Target, L-rhamnose mutarotase (bacterial): MDLKRVGSVIEIKADQIEHYRELHANQWDSITSALSKACLSNYSIYLRQLPDKKYYLFSYFEYTGTNFEQDMALLGDNADVQAWWDICKPMHLPFSDRAEGEWWASMDEVFHQD
Starting antibody Fv, heavy-chain variable domain then light-chain variable domain: VH: EVQLQESGAELMKPGASVKISCKATGYTYKYLPIEWIKQRPGHSLEWIGEIFIIFGTAYYNEKVKGKVTFTADASSNTAYMQLSSLTSEDSAVYYCARHIGDEDYWGQGTTLTVSS VL: DIELTQSPATLSVTPGDSVSLSCRASQSVSKFLHWYQQKSHESPRLLIKYAKTLLSGIPSRFSGSGSGTDFTLSINSVETEDFGVYFCQQEDQEPYTFGGGTKLDIK

In silico complex, binder last:
Amino acid sequence: MDLKRVGSVIEIKADQIEHYRELHANQWDSITSALSKACLSNYSIYLRQLPDKKYYLFSYFEYTGTNFEQDMALLGDNADVQAWWDICKPMHLPFSDRAEGEWWASMDEVFHQD
Amino acid sequence: EVQLQESGAELMKPGASVKISCKATGYTYKYLPIEWIKQRPGHSLEWIGEIFIIFGTAYYNEKVKGKVTFTADASSNTAYMQLSSLTSEDSAVYYCARHIGDEDYWGQGTTLTVSS
Amino acid sequence: DIELTQSPATLSVTPGDSVSLSCRASQSVSKFLHWYQQKSHESPRLLIKYAKTLLSGIPSRFSGSGSGTDFTLSINSVETEDFGVYFCQQEDQEPYTFGGGTKLDIK
Repeated sequence: MDLKRVGSVIEIKADQIEHYRELHANQWDSITSALSKACLSNYSIYLRQLPDKKYYLFSYFEYTGTNFEQDMALLGDNADVQAWWDICKPMHLPFSDRAEGEWWASMDEVFHQD
Repeated sequence: EVQLQESGAELMKPGASVKISCKATGYTYKYLPIEWIKQRPGHSLEWIGEIFIIFGTAYYNEKVKGKVTFTADASSNTAYMQLSSLTSEDSAVYYCARHIGDEDYWGQGTTLTVSS
Repeated sequence: DIELTQSPATLSVTPGDSVSLSCRASQSVSKFLHWYQQKSHESPRLLIKYAKTLLSGIPSRFSGSGSGTDFTLSINSVETEDFGVYFCQQEDQEPYTFGGGTKLDIK
């Protein structure tokens, strides 16, 4: 069983930060269930204002399943997940240079220690 | 049943201001924005911007800066769009819309006519 | 702003024909491209989101394909209810933009 670690970044609209906090403090049970069924765990989202005065979200999660692409595809077919994303995406400012198909931009892992 | 109901057609003089409403009824999500879309006769659709009703937070197409102001009344689940300093270029149908999941909701459109 | 160019501007067909409508973006919009239908005197209706995903209730004769800069909406065996104008829209970057539309007319 291979553990996959995923780190990602996106800009958030500054005046949406408090809305975003409230939304995630009241996470839907159906979303947490869907994430667990997709074998996602240790899912954290961090917020930081950088020296450019913009606000960025940094996320991390771990995947413990056997077919990442299939599990992510099934996650994306979930109606509540789609609704959740439709609420959250307008709060984001996605990077124009992100990879094909991405909303959050992937980050390279440069170090890991068990 | 979810519905978006817009205010009625408006006939205005150049230089005036007008306020168009969009009331959401039925089930709605607290954080879902209302989108505003402009369509001039014989032209494509133009995204004007969006407003998050619960907090009154608005985002605009840069092309409408200074022309359009969004406001909201969270208690009545109503979004408003005010257009100022009207010109004939503002004559259009204005739609409000809300999209979530596989659901797509549009107001019926508010026709604004600005004539000298 | 990301410019979307739709072609042809008008397409005249007989019910039963199969057609393809093109949308080209001035820069990649990845999969973040949507298709709307607007019939005469009606509000637009979302048909396809994320280039390929049909909304609930949309007939299976509609399909979408493409990614990046080139996108196609296909209608297999056009029905009389399908005549109207079709718009593509990108949501890759604000401001969201629409194509100029393709009018599907009865021949």

Residues are numbered sequentially along each chain as shown, not by an antibody scheme. Everything about structure and binding on this page is a structure prediction model's output; no assay has measured any of it.

The site on the target combines two helical stretches, D15 to L23 and A79 to M91, with loop residues K13 and W28 and the run from L93 to W103. It is mixed in character. I87, M91 and W28 offer hydrophobic surface, K13, K89 and R98 are basic, and D15, E22, D80, D86, E100 and E102 are acidic. In the starting design the heavy chain covers the helices and K13, while the light chain covers mostly the 93–103 loop and also reaches K13, Q82 and K89. Each step below is compared with the reference, meaning the best design so far, which at first is the starting design.

Step 1 combines heavy-chain K30→A with light-chain Y50→F. In the reference, K30 forms a salt bridge with the target's E22, and Y50 hydrogen-bonds to the target's K89. Scored against the target, the double variant is predicted to show essentially no change in affinity, so the reference stays. A30 has no steady contact with the target and F50 only grazes K89, though light-chain S30 now touches E100. Probably neither polar contact contributes much here.

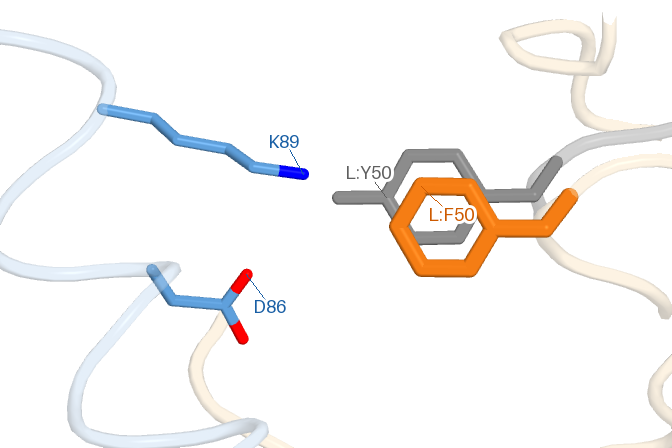
Light-chain Y50→F near target residues D86 and K89, with the old side chain in gray, the new one in orange and the target's residues in blue. Here and below, any dashes link polar atoms that lie close in one sampled model; the description keeps to bonds found in a majority of the models.

Step 2 is a single mutation, heavy-chain Y59→D. Y59 lies against the target's K13 and hydrogen-bonds to D15 and Q16. Binding-wise, the Y59→D variant is predicted to be improved, and it becomes the reference. D59 gives up the bonds to D15 and Q16 but forms a salt bridge with K13. The likely reason is charge: an acid suits a lysine better than a neutral tyrosine does. Nearby, heavy-chain T57 gains a hydrogen bond to Q16.

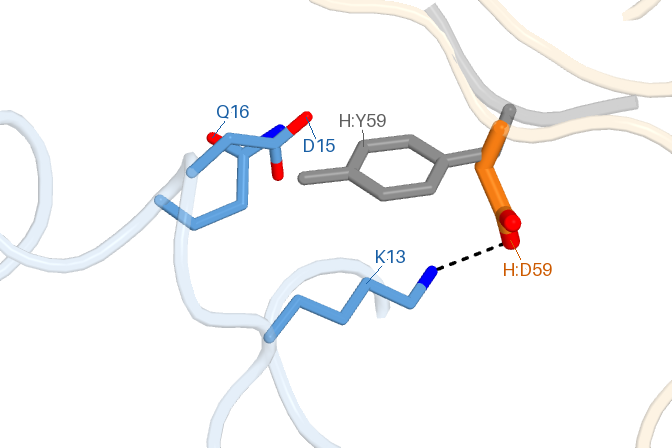
Heavy-chain Y59→D beside target residues K13, D15 and Q16.

Step 3 changes light-chain D92→E. D92 forms a salt bridge with the target's R98. The mutation is predicted to weaken affinity for the target, and the reference is kept. E92 still makes the salt bridge and even adds a backbone hydrogen bond to R98, but neighboring light-chain Q93 loses its contacts with P94 and S96. Glutamate carries the same charge on a longer side chain, so the extra length may be what disturbs this part of the loop.

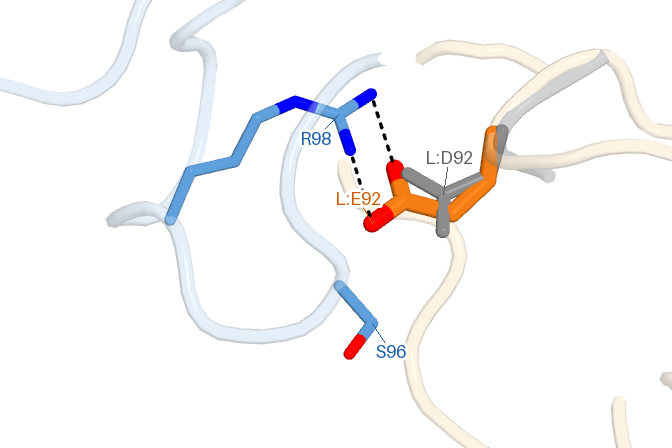
Light-chain D92→E with target residues S96 and R98.

Step 4 changes heavy-chain L32→M. L32 sits against the target's D86 and I87. Scored against the target, this variant is predicted to bring no real change in affinity, and the reference stands. M32 touches the same two residues, which fits the swap of one flexible hydrophobic side chain for another of similar size.

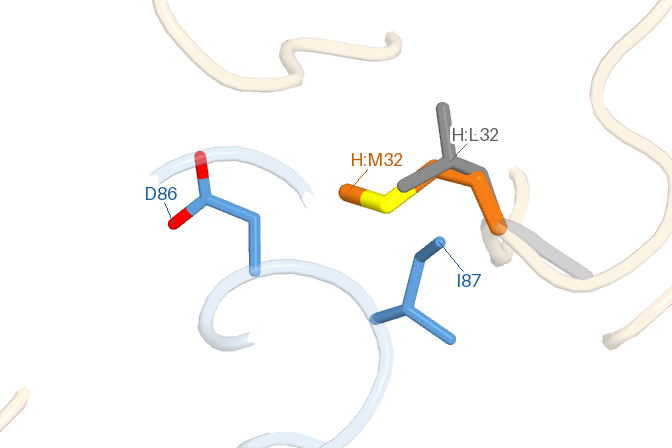
Heavy-chain L32→M against target residues D86 and I87.

Step 5 pairs heavy-chain E50→D with light-chain F32→L. E50 forms a salt bridge with the target's K13, and F32 covers G101, E102 and W103. Binding-wise, the pair is predicted to be severely impaired, so the reference is unchanged. D50 has no steady contact, and L32 on the light chain keeps only W103. Hydrogen bonds from heavy-chain Y31 to E22, light-chain Y50 to K89 and light-chain Q93 to P94 disappear as well. Aspartate is shorter than glutamate and leucine lacks an aromatic ring, so either mutation could be responsible; the step cannot separate them.

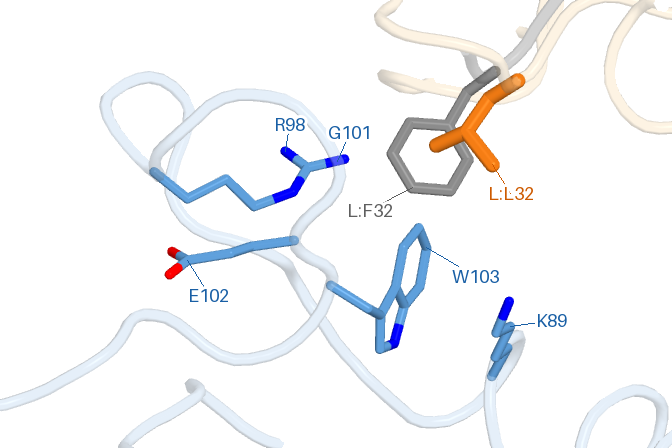
Light-chain F32→L around target residues K89, R98, G101, E102 and W103.

Step 6 makes three heavy-chain mutations: L32→Q, F52→I and F55→Y. L32 touches the target's D86 and I87, F52 covers Q16, P90 and M91, and F55 rests on H19. The triple variant is predicted to weaken affinity for the target, and the reference is retained. Q32 finds no steady contact and I52 only brushes Q16, while Y55 stays on H19. Heavy-chain Y29 and I100 also lose their contacts with W28 and A83. Lost hydrophobic cover at 32 and 52 is a plausible cause, though the three mutations are not tested apart.

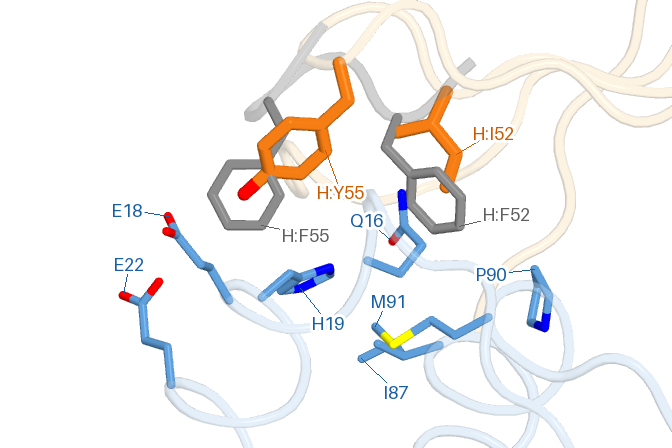
Heavy-chain F52→I and F55→Y among target residues Q16, E18, H19, E22, I87, P90 and M91.

Step 7 takes heavy-chain F55→Q together with D104→Q. F55 rests on the target's H19, and D104 has no steady contact. Scored against the target, the pair is predicted to leave affinity about where it was, with no change of reference. Q55 stays on H19 and adds a hydrogen bond to it; Q104 still touches nothing steadily. A polar side chain seems able to replace the phenylalanine here, perhaps because histidine can be met by either kind of contact.

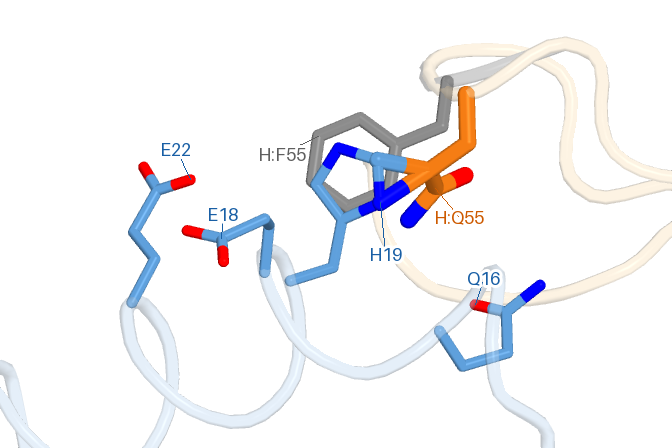
Heavy-chain F55→Q beside target residues Q16, E18, H19 and E22.

Step 8 combines heavy-chain Y31→E with I53→P. Y31 hydrogen-bonds to the target's E22 and touches L23, while I53 has no steady contact. Binding-wise, the double variant is predicted to be improved, and both mutations carry forward in the new reference. E31 sits against L23 and I87 without the bond to E22, and P53 still has no steady contact. These contacts do not explain the gain, since an acid near E22 would not be an obvious improvement, and the step does not show which mutation matters.

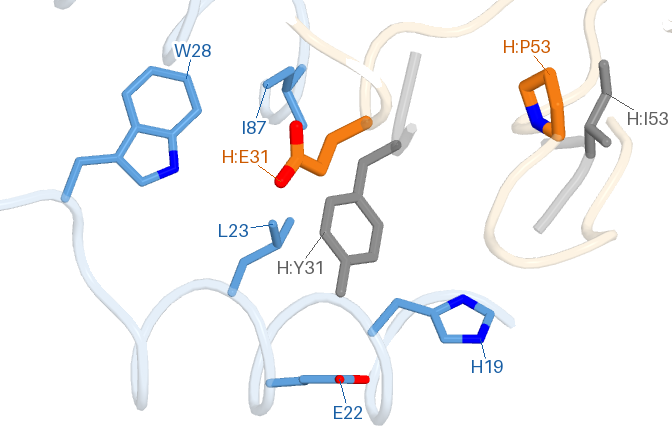
Heavy-chain Y31→E and I53→P near target residues H19, E22, L23, W28 and I87.

Step 9 joins heavy-chain F52→G and T57→E. F52 covers the target's Q16, P90 and M91; T57 hydrogen-bonds to Q16 and touches both Q16 and H19. The pair is predicted to weaken affinity for the target, leaving the reference in place. G52 makes no steady contact, whereas E57 remains on Q16 and hydrogen-bonds to H19. The likelier problem is the missing side chain at 52, but T57→E is not cleared by this step.

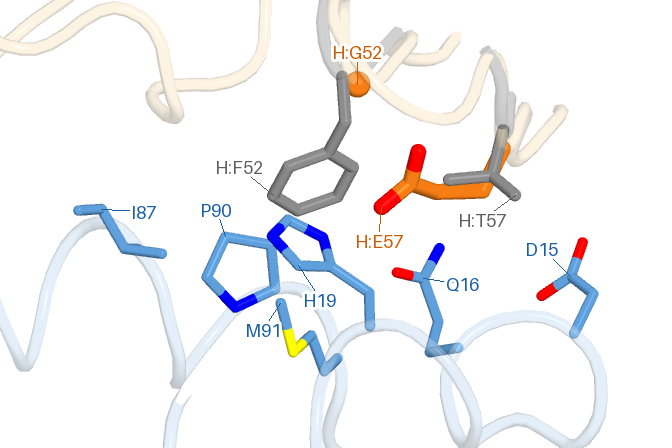
Heavy-chain T57→E and F52→G with target residues D15, Q16, H19, I87, P90 and M91.

Step 10 brings together heavy-chain F52→W, heavy-chain I100→V and light-chain K31→V. F52 covers the target's Q16, P90 and M91, I100 only grazes D86, and K31 lies on G101. Scored against the target, the triple variant is predicted to give roughly no change in affinity, and the reference remains. W52 keeps all three contacts and adds a side-chain hydrogen bond to the backbone of I87. V100 touches A83, V31 barely reaches E100 and G101, and light-chain Y50 loses its bond to K89. Another large aromatic evidently fits at 52, at least in this company.

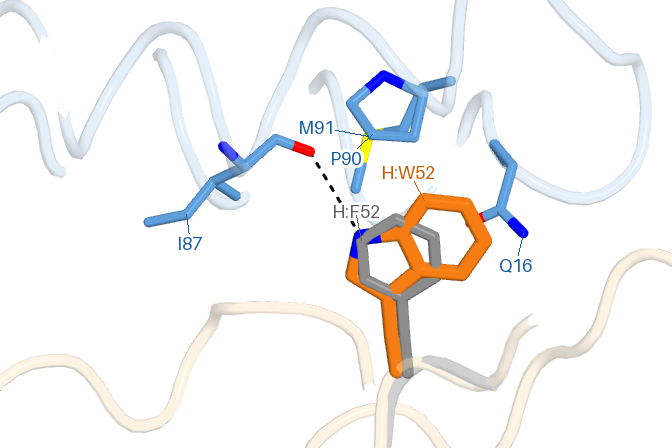
Heavy-chain F52→W with target residues Q16, I87, P90 and M91.

Step 11 pairs two light-chain mutations, S30→G and F32→T. S30 hydrogen-bonds to the backbone of the target's G101, and F32 covers G101, E102 and W103. Binding-wise, this variant is predicted to be badly impaired, so the reference holds. G30 has only a faint contact with E100, and T32 only a faint one with R98. Two smaller side chains probably leave the G101–W103 stretch exposed, with the share due to each unresolved.

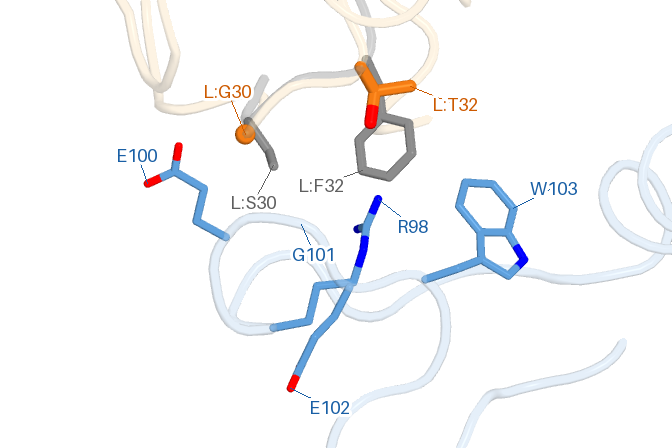
Light-chain F32→T and S30→G near target residues R98, E100, G101, E102 and W103.

Step 12 returns to light-chain position 92 with D92→S. D92 forms the salt bridge with the target's R98. The mutation is predicted to leave affinity for the target much as it is, and the reference stays. S92 hydrogen-bonds to R98 through both its backbone and its side chain. Those bonds may make up for the lost charge.

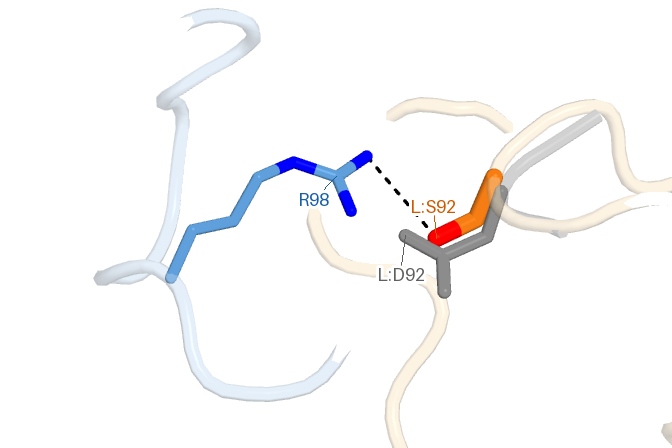
Light-chain D92→S facing target residue R98.

Step 13 changes heavy-chain G101→S. This glycine's backbone hydrogen-bonds to the target's D86. Scored against the target, the variant is predicted to show no clear change in affinity, and the reference is kept. S101 preserves the backbone bond and adds a side-chain hydrogen bond to the backbone of the target's A79. The small serine seems to fit, but the additional bond brings no predicted benefit.

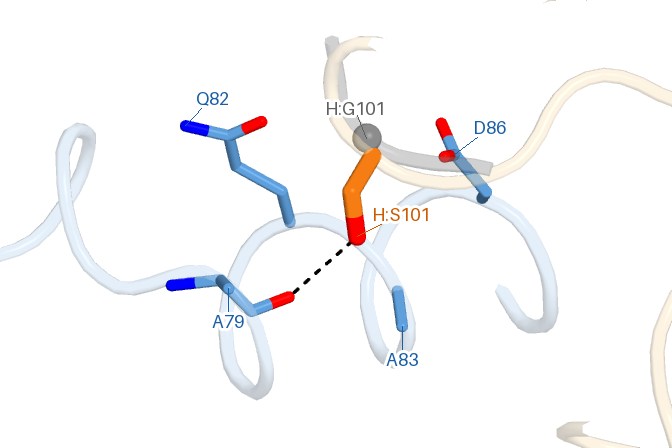
Heavy-chain G101→S with target residues A79, Q82, A83 and D86.

Step 14 makes three heavy-chain mutations: I34→L, F52→Y and I100→V. I34 has no steady contact, F52 covers the target's Q16, P90 and M91, and I100 grazes D86. Binding-wise, the triple variant is predicted to be improved, and all three mutations enter the reference. Y52 sits on Q16, I87 and M91 and its side chain hydrogen-bonds to the backbone of I87. V100 touches A83, L34 still contacts nothing steadily, and light-chain Y50 loses its bond to K89. Tyrosine's mix of aromatic ring and polar group may help, but the gain belongs to the set: W52 made a similar bond alongside V100 in step 10 without a predicted gain.

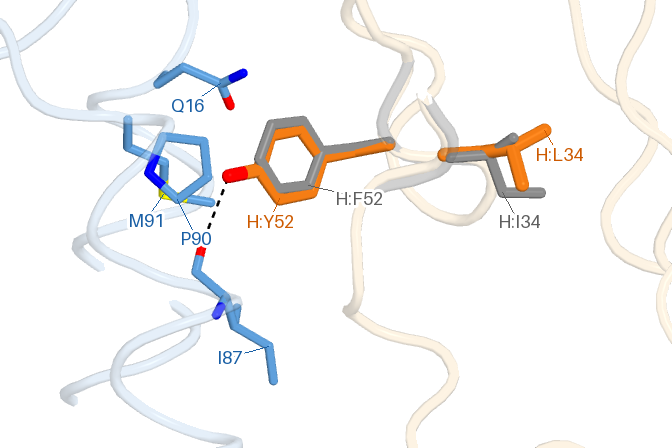
Heavy-chain F52→Y and I34→L near target residues Q16, I87, P90 and M91.

Step 15 combines heavy-chain Y29→W with light-chain K31→E. Y29 touches the target's W28 and A83 and hydrogen-bonds to D80, while K31 lies on G101. The pair is predicted to weaken affinity for the target greatly, and the reference does not move. The model places neither new side chain reliably, so contacts cannot explain the drop. One possibility is charge, since E31 puts an acid near the target's E100 and E102.

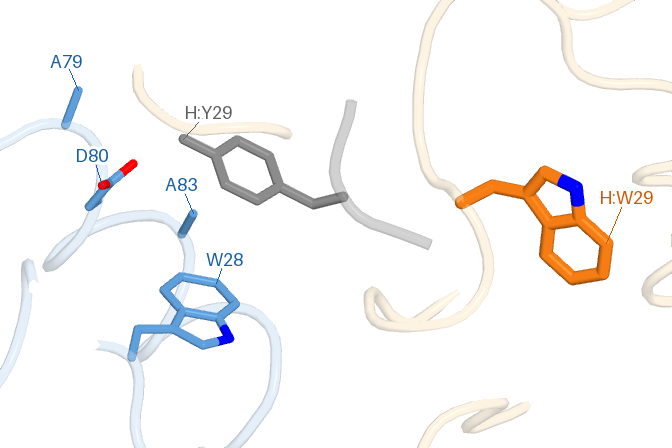
Heavy-chain Y29→W laid onto the earlier design's pose, with target residues W28, A79, D80 and A83.

Step 16 tests heavy-chain Y29→H. Y29 has the same contacts with the target's W28, A83 and D80. Scored against the target, the variant is predicted to produce little or no change in affinity, so the reference stands. H29 keeps only W28, while light-chain K49 regains a hydrogen bond to Q82. Contact with W28, one aromatic ring against another, may be enough at this position.

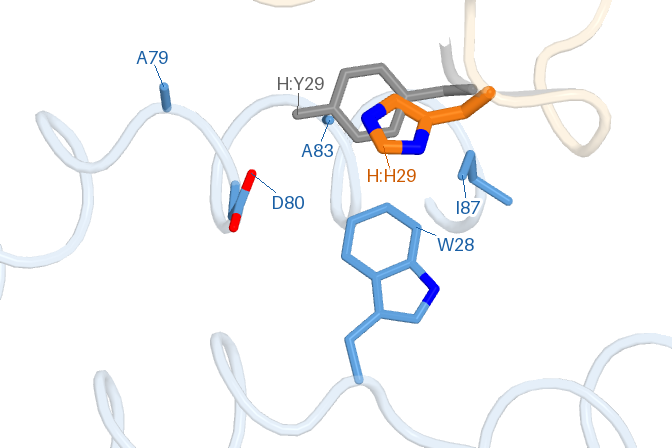
Heavy-chain Y29→H among target residues W28, A79, D80, A83 and I87.

Step 17 makes three heavy-chain mutations: Y29→W, G101→L and D102→G. Y29 touches the target's W28 and A83 and bonds to D80, G101 gives its backbone hydrogen bond to D86, and D102 grazes Q82. Binding-wise, the triple variant is predicted to be impaired, and the reference is kept. W29 holds W28 and A83 but not the bond to D80. L101 touches A79 and loses the bond to D86, G102 has only faint contacts, and V100 leaves A83. Leucine's bulk at 101 is a reasonable suspect, as the smaller serine kept the bond, but the mutations are not separated.

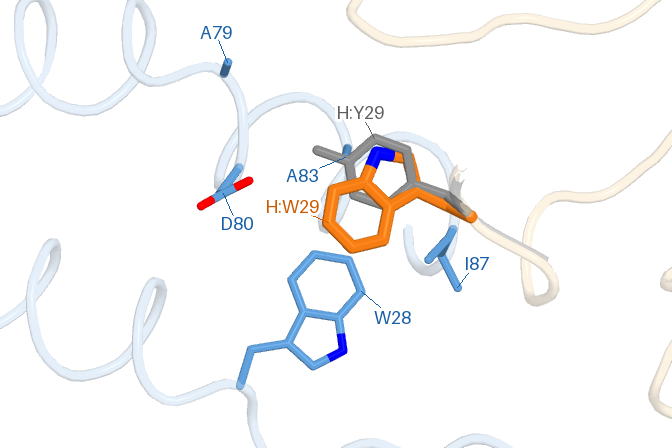
Heavy-chain Y29→W with target residues W28, A79, D80, A83 and I87.

Step 18 pairs heavy-chain L32→T with light-chain D92→H. L32 sits against the target's D86 and I87, and D92 forms the salt bridge with R98. The pair is predicted to weaken affinity for the target, and the reference stays. T32 keeps I87 only. H92 lies on R98 and hydrogen-bonds to it through backbone and side chain, yet Q93 loses its bond to P94, as it did with E92. A side chain larger than aspartate may again be the trouble at 92, though the loss of hydrophobic contact at 32 could equally contribute.

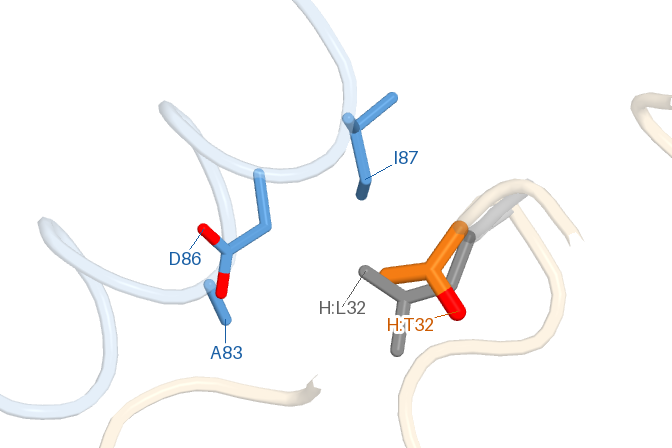
Heavy-chain L32→T near target residues A83, D86 and I87.

The best design overall is therefore the one from step 14, which carries heavy-chain Y31→E, I34→L, F52→Y, I53→P, Y59→D and I100→V. It is predicted to bind far better than the starting design.

Final design, heavy chain then light chain: VH: EVQLQESGAELMKPGASVKISCKATGYTYKELPLEWIKQRPGHSLEWIGEIYPIFGTADYNEKVKGKVTFTADASSNTAYMQLSSLTSEDSAVYYCARHVGDEDYWGQGTTLTVSS VL: DIELTQSPATLSVTPGDSVSLSCRASQSVSKFLHWYQQKSHESPRLLIKYAKTLLSGIPSRFSGSGSGTDFTLSINSVETEDFGVYFCQQEDQEPYTFGGGTKLDIK

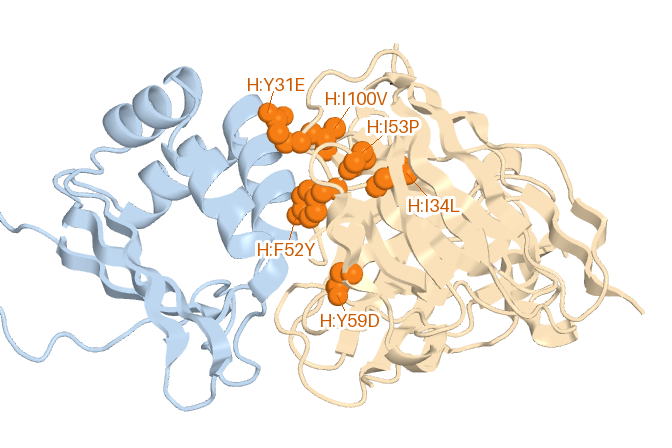
The whole final complex, with the target in pale blue, the binder in pale orange and the side chains that differ from the start as orange spheres.

What this target wants, as far as the predictions go, starts with acids around K13. Heavy-chain D59 is the clearest case, because it was tested alone; E50 and light-chain E94 also pair with K13, and shortening E50 to aspartate appears only within a large predicted loss. Heavy-chain 52 favors a large aromatic over the Q16–M91 surface: tyrosine and tryptophan do well or hold, while isoleucine and glycine occur in weaker variants, always with other mutations. Heavy-chain 32 favors a hydrophobic side chain such as leucine or methionine, with glutamine and threonine both found in losing combinations.

On the light chain, F32 looks important for covering G101 to W103, since both replacements fall in large predicted losses, though never alone. Position 92 favors a short side chain that can bond to R98. Aspartate and serine serve equally, glutamate alone costs affinity, and histidine does poorly in company. An acid at light-chain 31, close to E100 and E102, is best avoided until it is tested by itself.

Heavy-chain 101 should stay small, keeping its backbone bond to D86. Heavy-chain 29 accepts tyrosine or histidine against W28, while tryptophan appears only in weaker combinations. Other places look forgiving: heavy-chain K30 and light-chain Y50 can lose their polar contacts together at no predicted cost, and heavy-chain 55 accepts glutamine on H19. The gain that came with heavy-chain E31 and P53 remains unexplained, so it is better treated as a lead to test separately than as a rule.